# Study Guide: A Nanobody on a Bacterial Synthetase-Family Domain

The target is a bacterial protein containing an aminoacyl-transfer RNA synthetase class-II family profile domain, and the sequence shown may be only one domain of it. The binder is a nanobody.

Target sequence: MKTLEISLPKINSNIPRLKFSEALEILRNEYSKTELEGDLDPEGEKLICKYAKEKLGSEFLFLTHYPRRKRPMYTMPCGEEETHSFDLLFRGLEITTGGQRIHNYAMLLENIRYKGLSPENYEGYTNTFKYGMPPHGGLAIGLERLTAQLLGLANVRETSLFPRDRTRLIP

Starting binder sequence: QVQLVESGGGLVQPGGRLRLSCAASGFTFNIEMEQWYRQSPGTERELVAAIPVLGGGPDYGDSVKGRFTISRDNAKTTVYLEMNSLKPEDTATYYCSADRGLRQYWGRGTQVTVSS

Residues are numbered sequentially along each chain, not by an antibody scheme. Structures and binding changes alike are computed by a model; nothing here was measured in a laboratory.

## The site

The target's surface combines loops (Arg69 to Thr75, Gly116 to Ser118), strand residues (Glu94, Thr97 to Arg101, Gly138) and helix residues (Lys115, Asn121 to Tyr125, Arg145). It is rich in positive charge, with Lys70, Arg71, Arg101 and Arg145, and it offers two exposed aromatics, Tyr74 and Tyr122. One acid, Glu94, stands among the strands.

All three binder loops take part. In the starting model, Glu32 in CDR1 pairs with target Arg101, Asp59 in CDR2 hydrogen-bonds to target Ser118, and Leu102 in CDR3 lies against target Tyr74, Thr75, Gly98 and Gly99. This design is the first current lead.

## CDR1 and CDR2 at Tyr74, Arg101 and Asn121

Evaluate the effect of E32Y, a CDR1 mutation, on the affinity of the binder for the target.

Prediction: Affinity decreases. In the current lead, Glu32 touches target Tyr74 and forms a salt bridge with target Arg101. With tyrosine, the model cannot place the residue confidently. The likely reason is lost charge: tyrosine has no negative group to offer Arg101. The lead is unchanged.

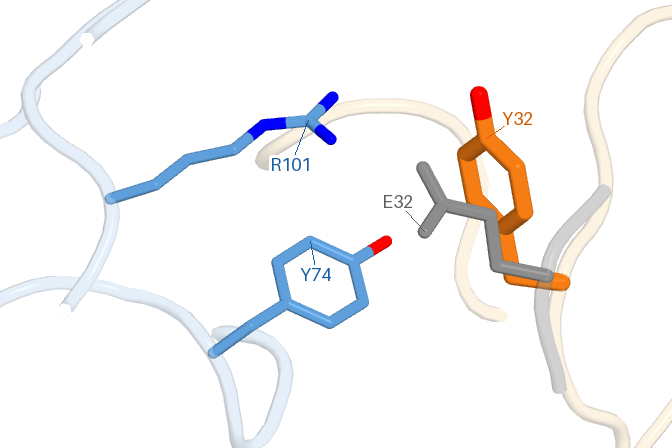
E32Y near target Tyr74 and Arg101, with the old side chain in gray, the new one in orange and the target's residues in blue. In every panel, a dashed line is a polar contact in that particular model; the text counts only contacts that most of the models share.

True or false: the G57N mutant, altered in CDR2, binds the target less tightly than the current lead does.

Prediction: False; binding is roughly equal. Gly57 shares a backbone-to-backbone hydrogen bond with target Asn121, and Asn57 keeps it while adding side-chain contact with the same residue. Elsewhere, the binder's Glu32 gains a hydrogen bond to target Tyr74, but Gln1 loses its contact with target Arg145. These shifts may simply offset one another. The mutation is not carried forward.

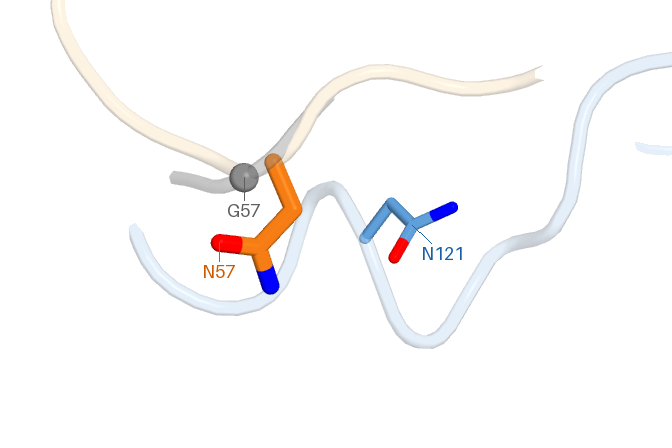
G57N beside target Asn121.

## CDR3 at Glu94 and the basic loop

Estimate whether R103P, in CDR3, improves, impairs, or maintains binding.

Prediction: Likely impairs, and by a large margin. Arg103 forms a salt bridge with target Glu94 and rests on target Thr97, despite sitting near the like-charged Arg71. The proline variant has no reliably modelled placement. Proline carries no charge, so losing the partner for Glu94 probably contributes. The lead stays as it was.

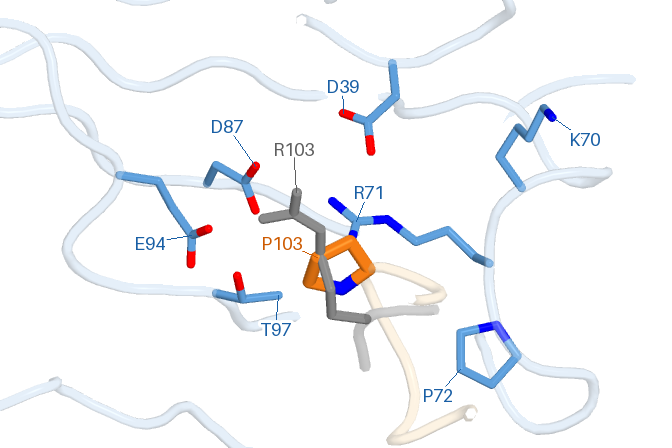
R103P laid onto the earlier design's pose, with target Arg71, Glu94 and Thr97 among the residues drawn.

Suppose Q104M were present in CDR3. Would this binder become a poorer binder of the target?

Prediction: No, a better one. Gln104 only grazes the target's Arg69 to Pro72 stretch and Lys115. Met104 settles more fully against Lys70, Arg71 and Pro72. A plausible reason is that methionine's nonpolar side chain suits contact with Pro72 and the aliphatic parts of the basic residues. Two hydrogen bonds to target Tyr74 also appear, from Glu32 and the backbone of Leu102, while Gln1 loses Arg145. Q104M is carried forward in the new current lead.

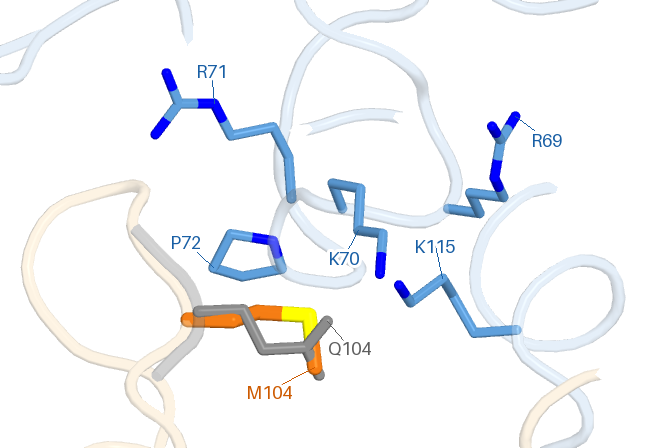
Q104M near target Lys70, Arg71 and Pro72.

## CDR2 and CDR1 around Tyr122

Imagine a version of this binder that differs from the current lead only by A50S, in CDR2. How would its affinity for the target compare?

Prediction: Lower affinity than the reference. Ala50 makes only light contact with target Leu117 and Tyr122; Ser50 gains a hydrogen bond to Tyr122. Yet the binder's Met33 loses contact with Leu117, and its Leu47 loses Gly116, while Asp59 gains contact with Asn121. Perhaps the nonpolar contact lost nearby outweighs the polar gain. The lead keeps Ala50.

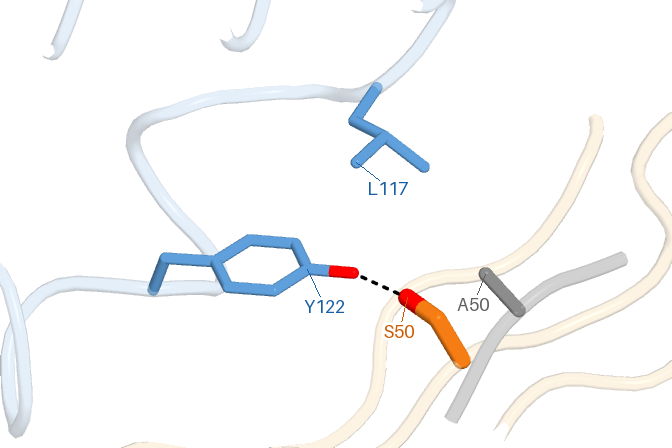
A50S near target Leu117 and Tyr122.

Would M33Q, in CDR1, be considered an affinity-maturing change?

Prediction: Yes, it matures affinity. Met33 lies against target Met73, Leu117 and Tyr122. Gln33 gives up the first two but stays on Tyr122 and adds a hydrogen bond to it. That polar match may be worth more than the broader nonpolar contact. M33Q joins Q104M in the current lead.

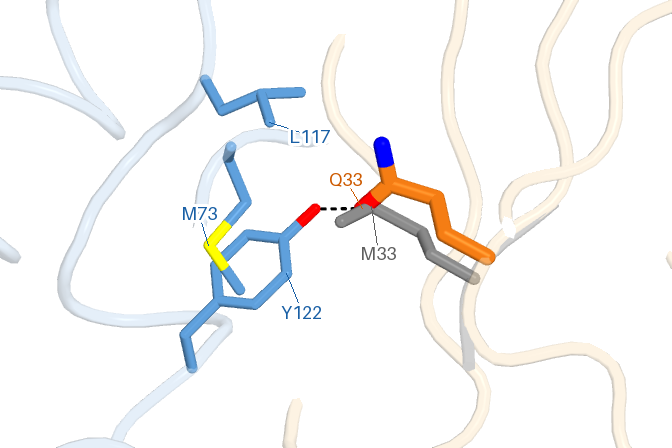
M33Q near target Met73, Leu117 and Tyr122.

## CDR3 among the strands

Evaluate the effect of R103K on the affinity of the binder for the target.

Prediction: No discernible effect on affinity. Arg103 pairs with target Glu94 and touches Thr97, with Arg145's like charge nearby. Lys103 preserves both the salt bridge and the Thr97 contact. The shared positive charge is the likely reason the swap is tolerated. The lead retains arginine.

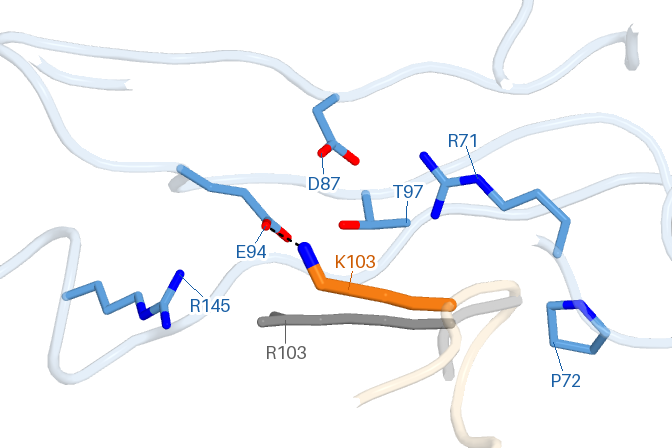
R103K near target Glu94, Thr97 and Arg145.

True or false: the R103F mutant binds the target less tightly than the current lead does.

Prediction: True, it binds far less tightly. Phe103 still touches target Thr97, but the salt bridge with Glu94 is gone and the modelled pose shifts. An aromatic ring cannot replace the positive charge, which probably matters here. The mutation is set aside.

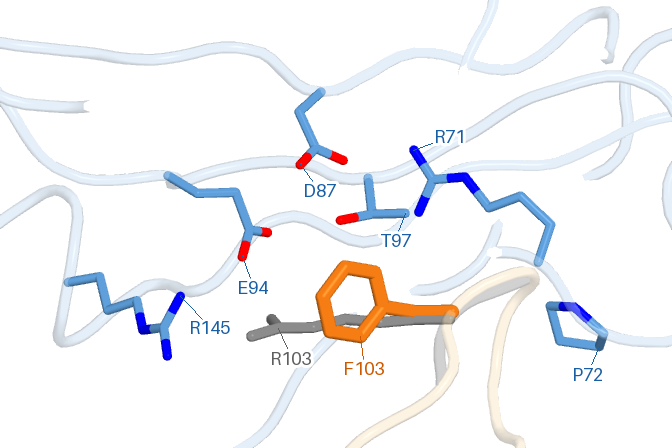
R103F near target Glu94 and Thr97.

Estimate whether L102W improves, impairs, or maintains binding.

Prediction: Likely impairs, severely. Leu102 sits against target Tyr74, Thr75, Gly98, Gly99 and Gly138, with backbone hydrogen bonds to Arg71 and Tyr74. Trp102 keeps those bonds and reaches Gln100 and Arg101, but loses Thr75. The pose shifts, and the binder's Gly101 loses its own backbone bond to Tyr74. Tryptophan's bulk may be too much for this spot. Leucine remains in the lead.

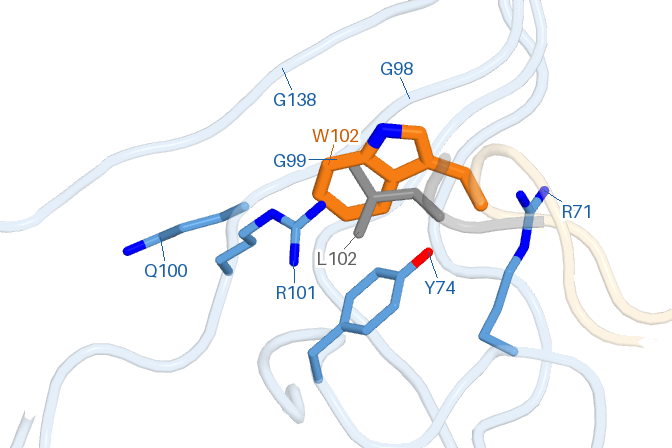
L102W near target Tyr74, Gly98, Gly99, Gln100 and Arg101.

## Pro72, Tyr122 and the strand glycines

Suppose D99F were present in CDR3. Would this binder become a poorer binder of the target?

Prediction: Yes, a much poorer one. Asp99 has one listed contact, against target Pro72, and the model finds no dependable placement for Phe99. That single contact does not explain so large a loss. The lead keeps aspartate.

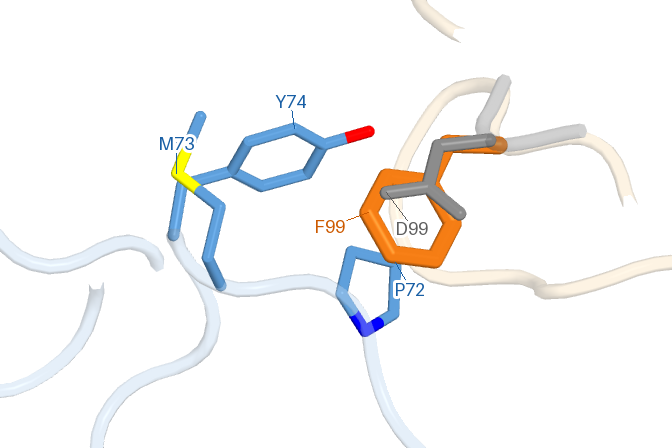
D99F near target Pro72, Met73 and Tyr74.

Imagine a version of this binder that differs from the current lead only by Q33Y. How would its affinity for the target compare?

Prediction: Much lower affinity than the reference. Gln33 touches and hydrogen-bonds to target Tyr122, whereas Tyr33 cannot be positioned with confidence. Tyrosine can also hydrogen-bond, so its larger aromatic side chain is a likelier problem than polarity. Gln33 stays.

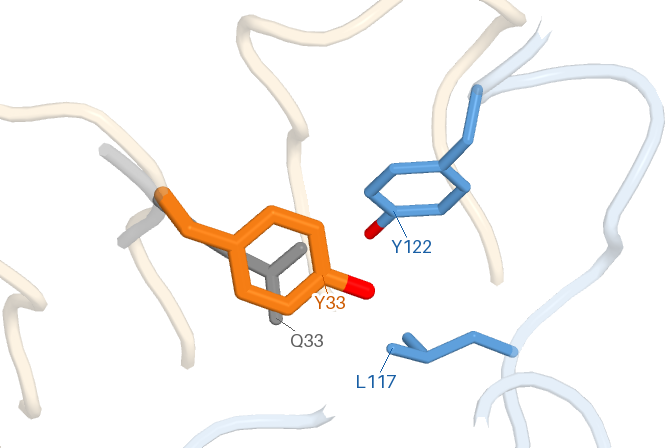
Q33Y laid onto the earlier design's pose, near target Leu117 and Tyr122.

Would D99E be considered an affinity-maturing change?

Prediction: No, it erodes affinity. Glu99 keeps both the negative charge and the contact with target Pro72, so the contacts do not account for the drop. The extra length of glutamate is one possible cause. The lead is unaltered.

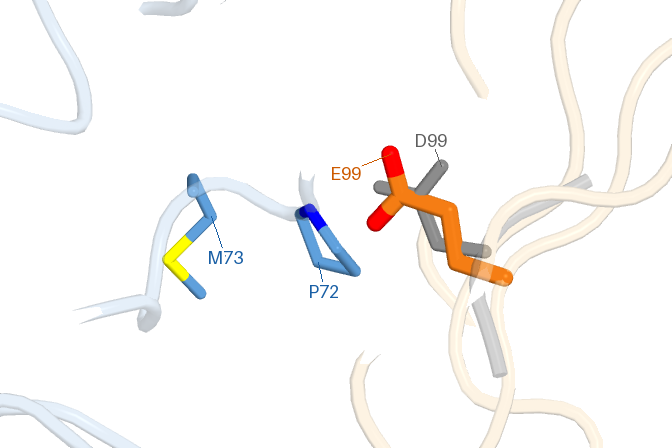
D99E near target Pro72 and Met73.

Evaluate the effect of L102F on the affinity of the binder for the target.

Prediction: Affinity decreases. Phe102 keeps its backbone bond to target Arg71 and its contacts with Thr75, Gly98, Gly99 and Gly138, and adds Gln100 and Arg101. It loses both its contact with Tyr74 and its backbone bond there. The binder's Glu32 also loses a hydrogen bond to Tyr74, though Gly57 regains one with Asn121. The larger ring may fit less well beside Tyr74. The lead keeps leucine.

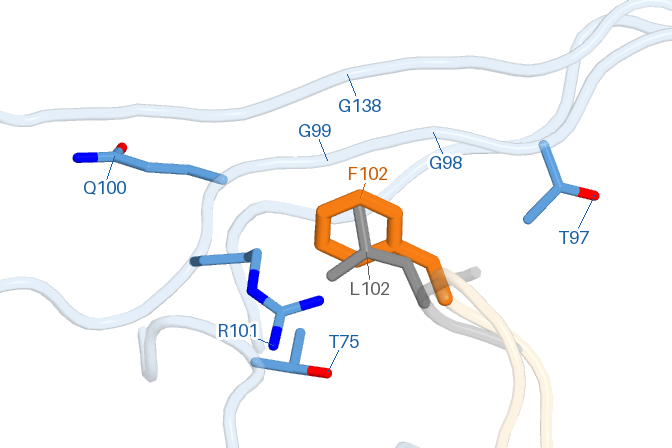
L102F near target Thr75, Gly98, Gly99, Gln100 and Arg101.

## CDR2 and CDR3 across the helix and loop

True or false: the P52S mutant, altered in CDR2, binds the target less tightly than the current lead does.

Prediction: False; binding is roughly equal. Pro52 and Ser52 both rest against target Tyr122, which may be why little changes. Elsewhere, the binder's Leu54 gains contact with Tyr74 while Gln33 loses its packing, though not its hydrogen bond, on Tyr122. Proline stays in the lead.

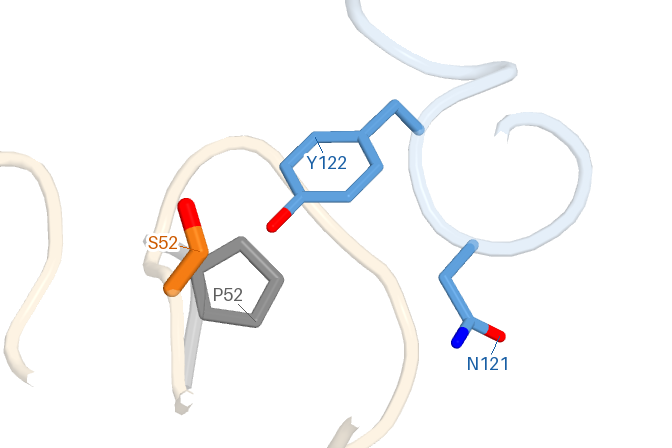
P52S near target Asn121 and Tyr122.

Estimate whether D99W improves, impairs, or maintains binding.

Prediction: Likely impairs. Trp99 retains target Pro72 and adds Met73 and Leu117, so it touches more of the target than Asp99 does. The contacts leave the loss unexplained. The mutation is not adopted.

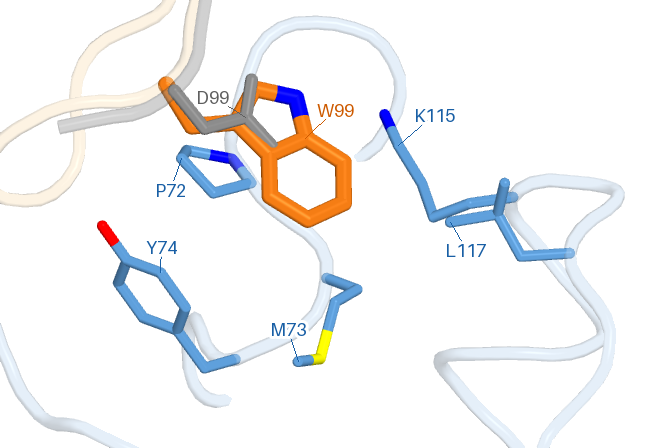
D99W near target Pro72, Met73 and Leu117.

Suppose M104D were present. Would this binder become a poorer binder of the target?

Prediction: Yes, a far poorer one. Met104 lies against target Lys70, Arg71 and Pro72; Asp104 has no trustworthy modelled position. Negative charge might seem suited to this basic patch, but losing methionine's nonpolar surface may cost more. Met104 stays.

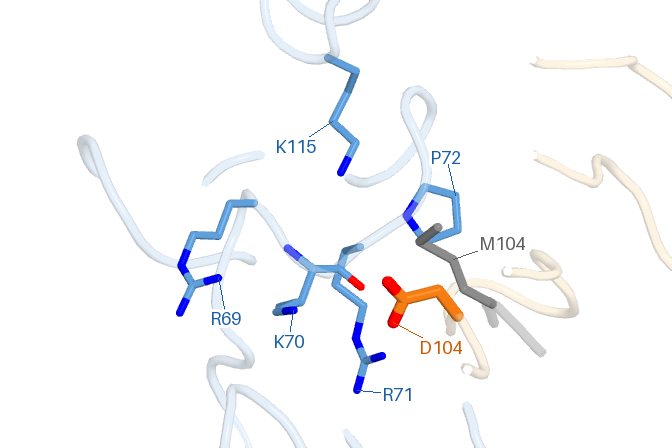
M104D near target Lys70, Arg71 and Pro72.

Imagine a version of this binder that differs from the current lead only by P52M. How would its affinity for the target compare?

Prediction: Higher affinity than the reference. Pro52 touches target Tyr122 alone, while Met52 also reaches Met73 and Tyr125. The binder's Gly55 gains backbone bonds with Gly124 and Tyr125, and Gly57 gains one with Asn121. In exchange, Glu32 loses its hydrogen bond to Tyr74, Gln33 its packing on Tyr122, and Pro58 its backbone bond to Asn121. Methionine's longer nonpolar side chain probably helps by widening the contact. P52M is carried forward.

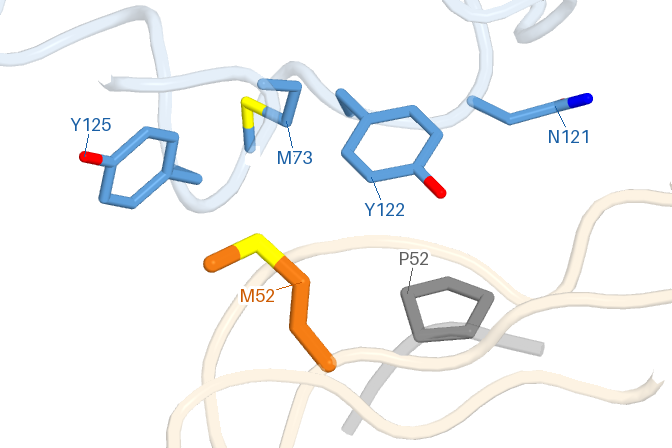
P52M near target Met73, Tyr122 and Tyr125.

## The overall best

The best design combines Q104M, M33Q and P52M, and is predicted to bind far better than the starting design.

Final binder sequence: QVQLVESGGGLVQPGGRLRLSCAASGFTFNIEQEQWYRQSPGTERELVAAIMVLGGGPDYGDSVKGRFTISRDNAKTTVYLEMNSLKPEDTATYYCSADRGLRMYWGRGTQVTVSS

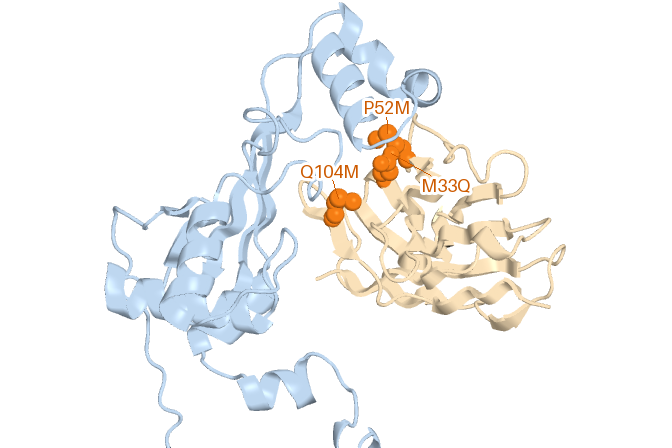
The whole final complex, with the target in pale blue, the binder in pale orange and the side chains that differ from the start as orange spheres.

## What this target wants from a binder

The predictions favor a positive side chain at binder position 103, facing target Glu94: arginine and lysine score alike, while phenylalanine and proline fare far worse. At 102 they favor leucine among the strand glycines, with phenylalanine worse and tryptophan worse still. At 104 they favor methionine over glutamine against the Lys70 to Pro72 stretch, and aspartate is to be avoided despite the basic surroundings.

Around target Tyr122, they favor glutamine at 33, not methionine and especially not tyrosine. Position 52 accepts proline or serine equally, but methionine is preferred. Alanine is better than serine at 50, and position 57 tolerates either glycine or asparagine.

An acid at 32 suits target Arg101, though only tyrosine was tried in its place. Aspartate is preferred at 99 over glutamate, phenylalanine and tryptophan, for reasons the contacts leave open. Asp59, with its hydrogen bonds to Ser118, also looks worth keeping, but no substitution tests it. The broader lesson is to match charge, size and polarity position by position: added contacts alone do not reliably bring a better prediction.